Researcher: The target is a DUF4145 domain-containing protein from Bacteroidota: MKELETFIEKVEDFDQLPSSKQIDLFAYFLLIKEKKDGFIAKDILDCFFSSHLPPYSNIPSYLSSRSKGKGKKFIKKNSNRYYLERTFKQSLDEQIGAPALPSEVHSNFFPIELFDNTRGYLKTIANQSLASYNIGIYDGCSVLTRKLIEILIIECFERHGNESLIKREDGNFYFLSDLIAEFLKEPAWNVGRNAKTSLPKIKNIGDKSAHNRRYIARKNDLDDIKDDVRIVIEELIHLVDYENWRK

The starting design is a 71-residue minibinder: SVEELFRALSSNEYVKEATIIQKGDYALFIFDFKDGRILSFIFNLKSLSLDERFIKALEEFIRVIREIRKQ

Here is the predicted structure of the unmutated complex.
């Protein structure tokens, strides 16, 4: 009971999976975690009931059909008793070992809490940047962080009614290099010395990841700028002042 | 496939730029829209919920398009 719930919690969106995938995972749990010597269809049905999930209507047919032919998932030893096929068991081992992507991502790159009082679309981008860092897609982290900062700069101008300074004749916003240049010119914002130093560094890494096909970002490339990233994000969020902005 | 989904979404008229990055068992989509919005998805290519994640991604993409069209 509690062991089954703990197992299910390791699988992202378990309740949303097709019943066939739920059966496969219950079979894995019974054989590998509970260490049963084979399972029968009733054992799977009991797992559905214990998990408060609607059971698949024809569990025996599923088990039987997937015990036959190329790509079979199960081995049927006698009537009604099943085991996992070796290759399929190995694929499930790999899938269950893969980390779920949480709804709120925590990382050493920057604290997600900086976005607590901002907007949902900003927190979503921030989560994706941190998730990319955590799973080792460092080019993705640098590109998404660059885009996040680009949006924050645009919102600084929009918040304070100055967005005309960063729009071209066609109504589109400037590219990041011109956005940074206009942002650093604004005397009313008292842009800190750290932001003036940090923004070019962040843009350079992000540009390399987005545009230089020979560049592959490494963890150290991101770690070298993480303090710059945090300082810039903190300053931009402070300047926008989302808590007092009626948008 | 993940490439087919990317190609389908990146061809949308409201998308300014689209990026796909695949490393190991993960694929990252990043969509930069003409109105300045950013939408991204991370897929675990070995996840048992991959197809469901594709459907959710498509639903979110369509929702963003509808919001852009309301402007």
């Amino acid at each position: 009971m509690k062991e089954l719930e703990t197992f299910i919690e390791k699988v992202e969106d378990f309740d949303q999976l097709p019943s066939s995938k739920q059966i496969d995972l219950f079979a894995y749990f019974l054989l590998i975690k509970e260490k049963k010597d084979g399972f029968i269809a009733k054992d799977i049905l009991d797992c559905f009931f214990s998990s408060h999930l609607p059971p698949y209507s024809n569990i025996p047919s599923y088990l039987s059909s997937r015990s036959k032919g190329k790509g079979k998932k199960f081995i049927k030893k006698n009537s009604n008793r099943y085991y996992l096929e070796r290759t399929f068991k190995q694929s499930l081992d790999e899938q269950i070992g893969a980390p779920a992507l949480p709804s709120e991502v925590h990382s050493n790159f920057f604290p997600i809490e900086l976005f607590d009082n901002t907007r949902g679309y900003l927190k979503t981008i921030a989560n994706q940047s941190l998730a990319s860092y955590n799973i080792g897609i460092y080019d993705g982290c640098s590109v998404l962080t660059r885009k996040l900062i680009e949006i924050l700069i645009i919102e600084c101008f929009e918040r304070h009614g100055n967005e005309s300074l960063i729009k071209r004749e066609d109504g589109n916003f400037y590219f990041l290099s011109d956005l940074i240049a206009e942002f650093l010119k604004e005397p009313a914002w008292n842009v800190g010395r750290n932001a003036k130093t940090s923004l070019p560094k962040i843009k350079n890494i992000g540009d390399k990841s987005a545009h230089n096909r020979r560049y592959i970002a490494r963890k150290n490339d991101l770690d070298d700028i993480k303090d710059d990233v945090r300082i810039v994000i903190e300053e931009l969020i402070h300047l926008v002042d989302y808590e007092n902005w009626r948008k | 496939s993940v490439e087919e989904l990317f190609r389908a979404l990146s061809s949308n008229e409201y998308v300014k730029e689209a990026t796909i990055i695949q490393k190991g068992d993960y694929a990252l989509f990043i969509f930069d829209f003409k109105d300045g919005r950013i939408l991204s998805f991370i897929f675990n290519l070995k996840s048992l919920s991959l197809d469901e994640r594709f459907i959710k991604a498509l639903e979110e993409f369509i929702r963003v398009i509808r919001e852009i069209r309301k402007q």

Where do they meet?

Modeller: The binder's strands cover a largely nonpolar target surface that includes Ile135, Ile137, Val143 and Leu144. A binder loop reaches the target's Lys21 and Leu25, and the binder's second helix forms salt bridges with target Glu12 and Asp13. All structures and binding outcomes here are computed, with no experiment behind them. Each trial modifies the parent sequence, meaning the best design so far.

Researcher: Binder Phe29 in strand 2 has no steady target contact, while Ile38 in strand 3 touches target Ile125, Lys147 and Ile151. Does Phe29 to Leu with Ile38 to Val gain binding?

Modeller: No, predicted binding is about the same, so the parent stays. Leu29 makes no steady contact either, and Val38 keeps the same partners, suggesting that the lost methyl group matters little.

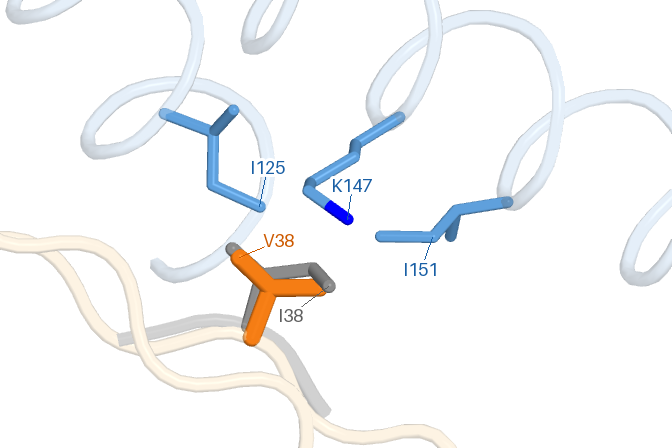
Ile38 to Val beside target Ile125, Lys147 and Ile151, with the old side chain gray, the new one orange and target residues blue. Each close-up shows one of several predicted models, with close polar atoms joined by dashes; a bond that most other predictions lack is treated as absent in the text.

Researcher: Rate Tyr26 to Asp with Asn44 to Trp. The tyrosine, in strand 2, rests on target Ile135; the asparagine, in strand 3, grazes target Ala98 and Pro99.

Modeller: Harmful, by prediction. The binder has no reliable placement, so contacts cannot explain the loss or separate the replacements.

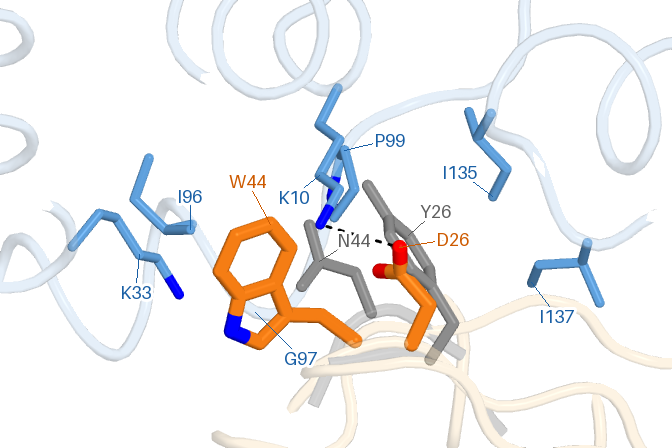
Tyr26 to Asp and Asn44 to Trp, with target residues including Pro99, Ile135 and Ile137.

Researcher: Does Asn44 to Ser alone, beside the same Ala98 and Pro99, improve or worsen binding?

Modeller: It is predicted to worsen it, again leaving the placement uncertain. The asparagine may matter more than its light contact suggests.

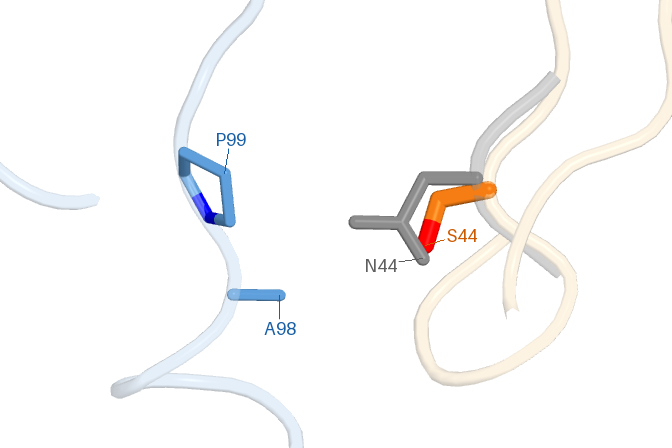
Asn44 to Ser near target Ala98 and Pro99, with the variant laid onto the earlier design's pose.

Researcher: Binder Ile21 in strand 1 touches target Ile137 and Asp139. Is Ile21 to Phe a gain-of-binding variant?

Modeller: Yes, the predicted gain is large, and this becomes the parent sequence. The ring keeps both partners and adds target Gly140 and Val143. Glycine has no side chain, so it probably leaves a hollow that a broad ring can cover. Some contacts elsewhere drop away, while binder Ile42 picks up target Ile135.

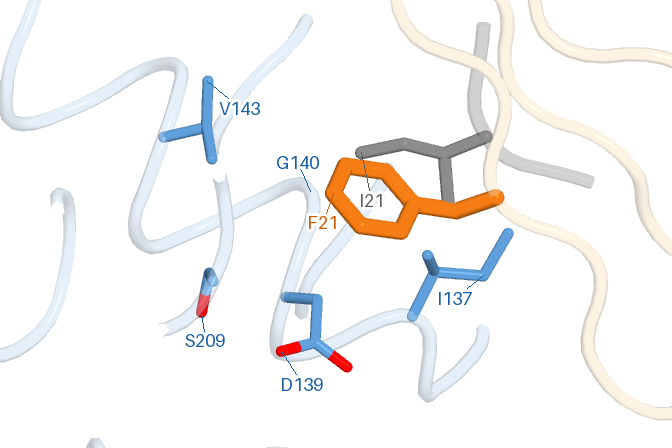
Ile21 to Phe among target Ile137, Asp139, Gly140 and Val143.

Researcher: How does Leu48 to Pro rate? This loop leucine lies against target Leu25.

Modeller: Most likely harmful, in the model. Proline keeps Leu25 and adds target Gln95 and a backbone hydrogen bond to target Lys21, so the contacts don't explain the loss. Its rigid ring might strain the loop.

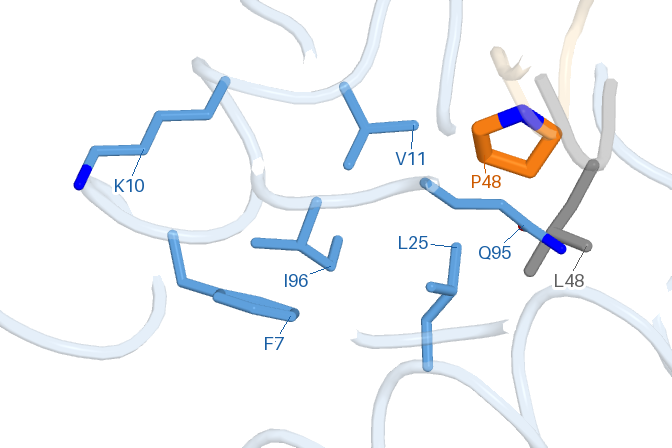
Leu48 to Pro, with target residues including Leu25 and Gln95.

Researcher: Binder Tyr26 still rests on target Ile135. Does Tyr26 to Gln help or hurt?

Modeller: It hurts predicted binding. Glutamine touches target Ile135 and Ile137, but a polar amide probably suits those greasy side chains less well than an aromatic ring does.

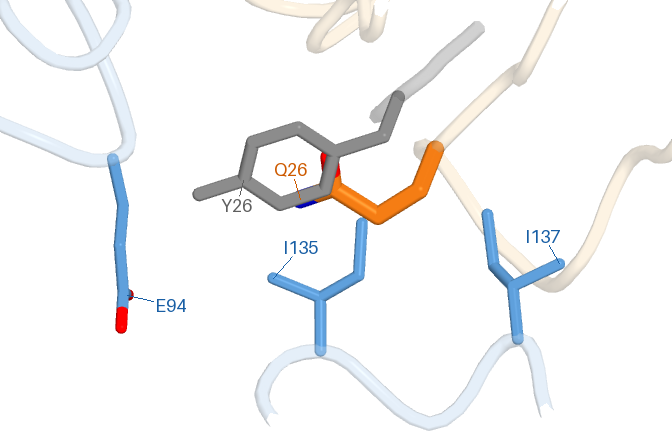
Tyr26 to Gln with target Glu94, Ile135 and Ile137.

Researcher: Binder Ser40 in strand 3 hydrogen-bonds to target Gln128, and Ser47 in the binder's loop has no steady partner. Does Ser40 to Glu with Ser47 to Phe gain binding?

Modeller: No, the computed loss is large, and no dependable pose emerges. A longer, charged side chain may fit poorly where the serine sits, though either replacement could be responsible.

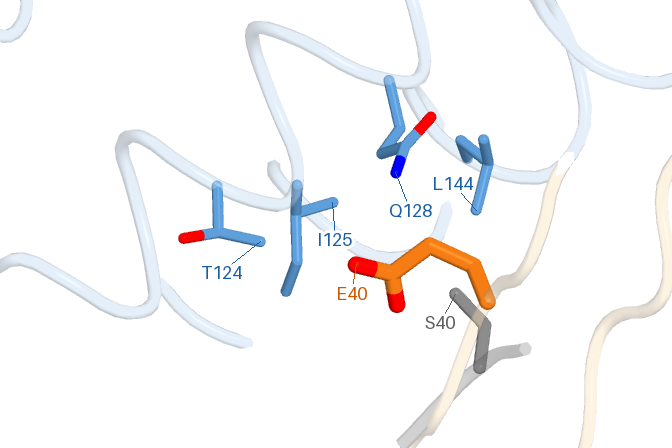
Ser40 to Glu near target Ile125, Gln128 and Leu144.

Researcher: Rate Lys23 to Gln with Arg53 to Trp. The lysine, in strand 1, hydrogen-bonds to the backbone of target Gly136; the arginine, in helix 2, has no steady contact in this parent.

Modeller: Very harmful, by prediction. The binder shifts, Gln23 only brushes target Gly136, Ile137 and Tyr138, and Trp53 finds no lasting partner. Losing the lysine's hydrogen bond may contribute.

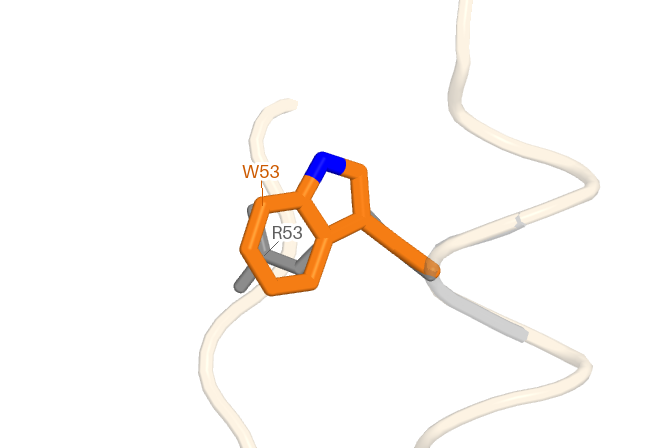
Arg53 to Trp, with the old binder laid onto the new pose and no target residue close enough to draw.

Researcher: Does Lys23 to Leu with Ile42 to Leu improve or worsen binding? The lysine holds that Gly136 bond, and the isoleucine, in strand 3, touches target Ala131 and Ile135.

Modeller: It worsens modelled binding. Leu23 lies against target Gly136 and Ile137, Leu42 adds target Leu101, and binder Glu17 bonds to target His211. Leucine's side chain cannot hydrogen-bond to Gly136, a loss that may outweigh those additions.

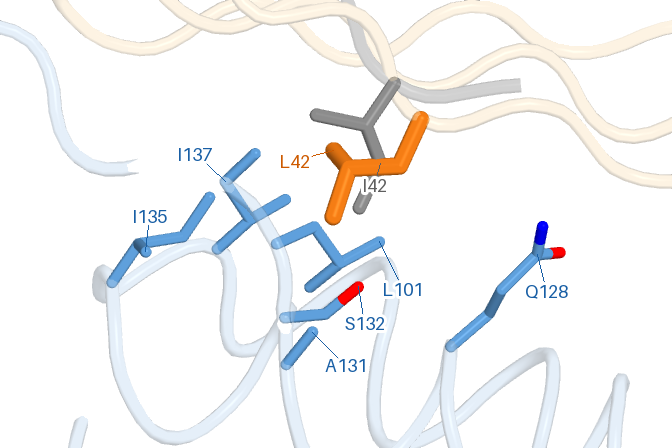
Ile42 to Leu, with target residues including Leu101, Ala131 and Ile135.

Researcher: Is Ser40 to Met with Ile42 to Thr a gain? The old residues contact target Gln128, Ala131 and Ile135.

Modeller: No, predicted binding falls sharply, with no trustworthy placement. Methionine removes a hydrogen-bonding hydroxyl, and threonine brings one to a nonpolar patch; either could be costly.

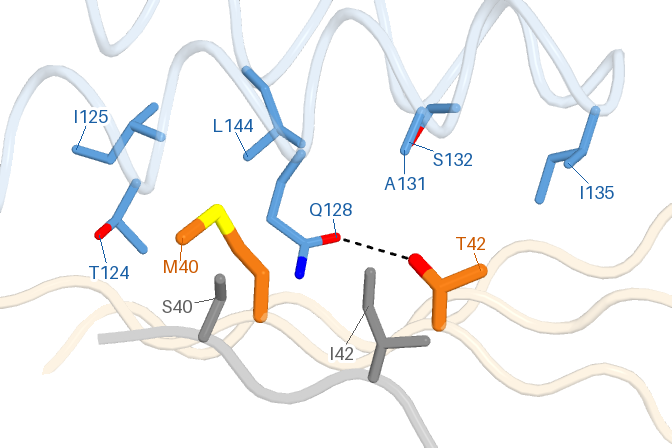
Ser40 to Met and Ile42 to Thr near target Gln128, Ala131, Ile135 and Leu144.

Researcher: Rate Leu28 to Met with Leu48 to Tyr. The first, in strand 2, touches target Ile137 and Gly140; the second touches target Leu25.

Modeller: Beneficial, by prediction, and both enter the parent sequence. Met28 adds target Ser132 and Leu144. Tyr48 nestles among target Lys21, Asp24, Leu25, Leu92 and Gln95, hydrogen-bonding to Asp24 and, through its backbone, to Lys21. Elsewhere, binder Glu17 and Gly36 gain hydrogen bonds. Fuller packing probably helps, but neither replacement can be credited alone.

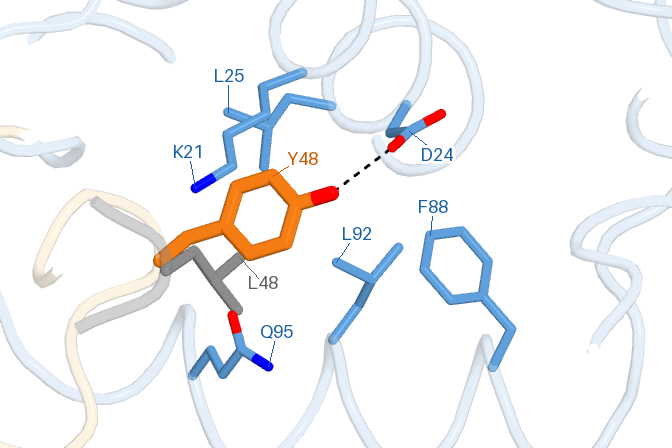
Leu48 to Tyr among target Lys21, Asp24, Leu25 and Leu92, with the old binder laid onto the new pose.

Researcher: Binder Ile30 in strand 2 sits on target Val143 and Leu144. Does Ile30 to Trp improve or worsen binding?

Modeller: It worsens it greatly in the model. Tryptophan keeps the same partners, but binder Met28 loses target Ser132, and binder Ile38 and Ser40 lose target Leu144. The bulky ring may prop the sheet away from the target.

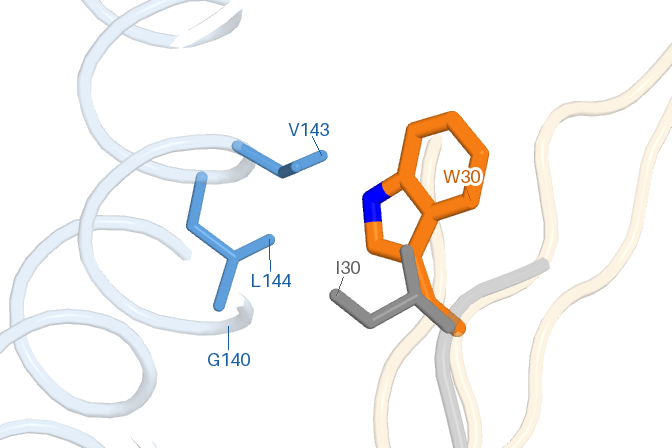
Ile30 to Trp beside target Gly140, Val143 and Leu144.

Researcher: Does Ser40 to Asp with Asn44 to Gln gain binding? The serine bonds to target Gln128 and touches Leu144; the asparagine skims target Ala98.

Modeller: No, a large loss is expected. Asp40 touches Gln128 without the hydrogen bond, and Gln44 has no steady partner. The binder shifts, and its Tyr48 loses packing against target Lys21, Leu25 and Leu92, suggesting that a poor fit in the strand spreads to the loop.

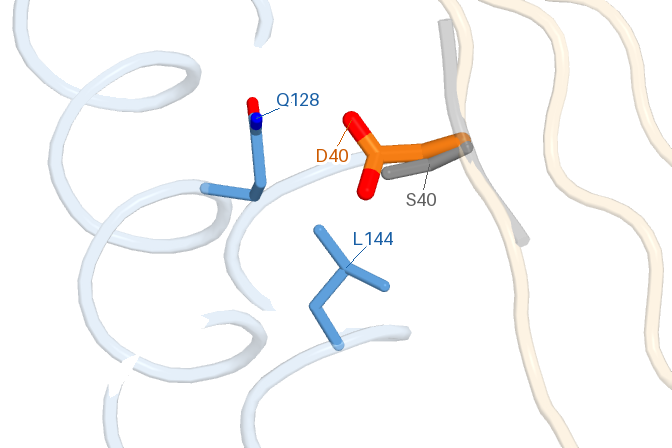
Ser40 to Asp near target Gln128 and Leu144, with the old binder laid onto the new pose.

Researcher: Rate Phe21 to His, where the ring covers target Ile137, Asp139, Gly140 and Val143.

Modeller: Most likely harmful, as computed. Histidine loses Gly140 and Val143, the very contacts phenylalanine added. That supports the idea that this patch prefers a larger, nonpolar ring.

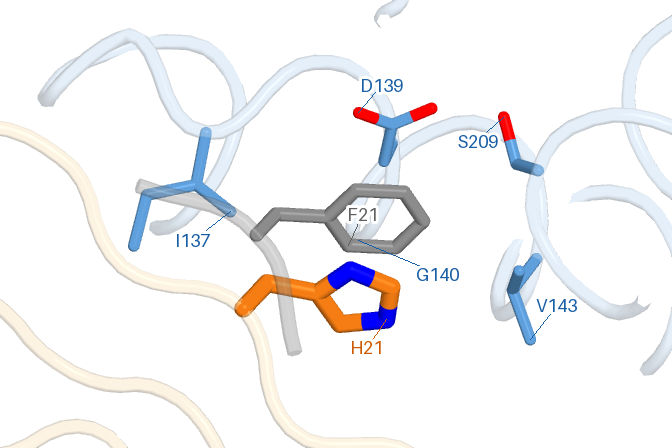
Phe21 to His among target Ile137, Asp139, Gly140 and Val143.

Researcher: Binder Ser47 now grazes target Gln95. Does Ser47 to Asp help or hurt?

Modeller: Neither; the prediction looks neutral, and the parent stays. Asp47 has no steady contact, which may be why its charge is tolerated, although binder Tyr48 loses target Leu25.

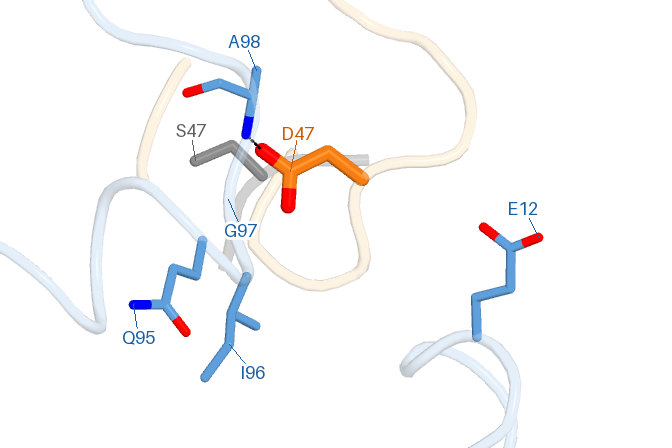
Ser47 to Asp, with target residues including Glu12 and Gln95.

Researcher: Is Ser40 to Asn with Arg53 to Glu a gain? The serine contacts target Gln128 and Leu144, and the arginine now forms a salt bridge with target Glu12.

Modeller: No, predicted binding is far worse. Asn40 keeps the hydrogen bond and both partners, while Glu53 loses the salt bridge and only brushes target Gly97. Reversing the charge near an acidic loop is a plausible cause, though crowding at position 40 is also possible.

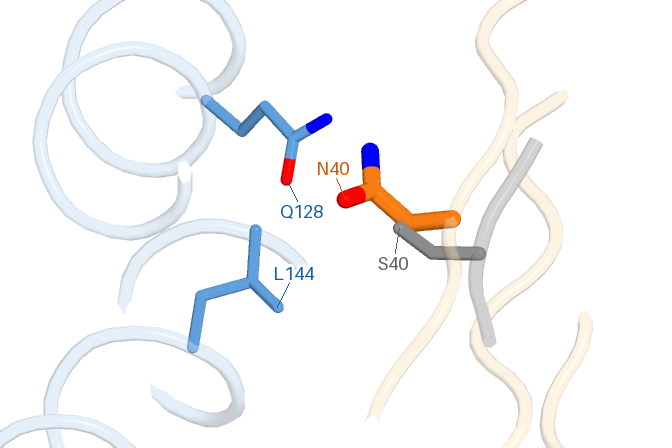
Ser40 to Asn beside target Gln128 and Leu144.

Researcher: Rate Thr19 to Tyr with Tyr48 to Phe. The threonine, in strand 1, has no steady contact; the tyrosine sits by target Leu25 and Leu92 and bonds to Asp24.

Modeller: Beneficial, by prediction, and both are kept. Tyr19 reaches target Val143 and Ala210. Phe48 gives up Asp24 but adds target Leu17 and retains its other partners. Binder Asn44 gains a hydrogen bond to the backbone of target Pro99, while binder Glu17 loses its bond to target His211. Added nonpolar contact may explain the gain, though the replacements' shares are unknown.

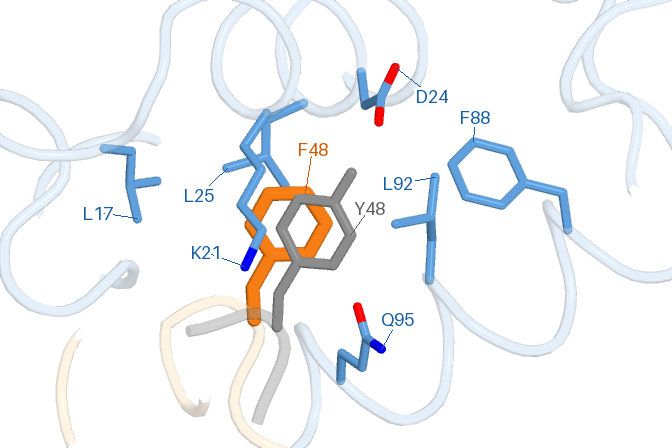
Tyr48 to Phe among target Leu17, Lys21, Asp24, Leu25 and Leu92.

Researcher: Which design is best overall?

Modeller: The one carrying Thr19 to Tyr, Ile21 to Phe, Leu28 to Met and Leu48 to Phe. It has a confidently modelled interface and is predicted to bind far better than the start: SVEELFRALSSNEYVKEAYIFQKGDYAMFIFDFKDGRILSFIFNLKSFSLDERFIKALEEFIRVIREIRKQ

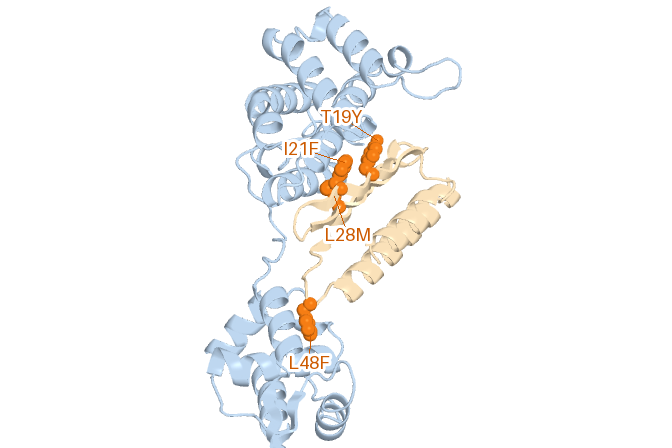
The final complex, with the target pale blue, the binder pale orange and side chains that differ from the start as orange spheres.

Researcher: What does this target want from a binder?

Modeller: The predictions favor fitted nonpolar packing, most clearly binder Phe21 over target Gly140 and Val143. On the binder, Tyr19, Met28 and an aromatic ring at 48 also look favorable, though each comes from a paired replacement. Tyr26, Ile30, Ile42 and isoleucine or valine at 38 complete that face.

Around it, the predictions favor keeping the binder's polar contacts: Lys23 to Gly136, a small Ser40 to Gln128, Asn44 to Pro99, and Arg53 to the acidic Glu12 and Asp13. The evidence for 23, 40 and 53 also comes only from pairs. They disfavor tryptophan at 30, proline at 48, and smaller, more polar substitutes for the rings at 21 and 26.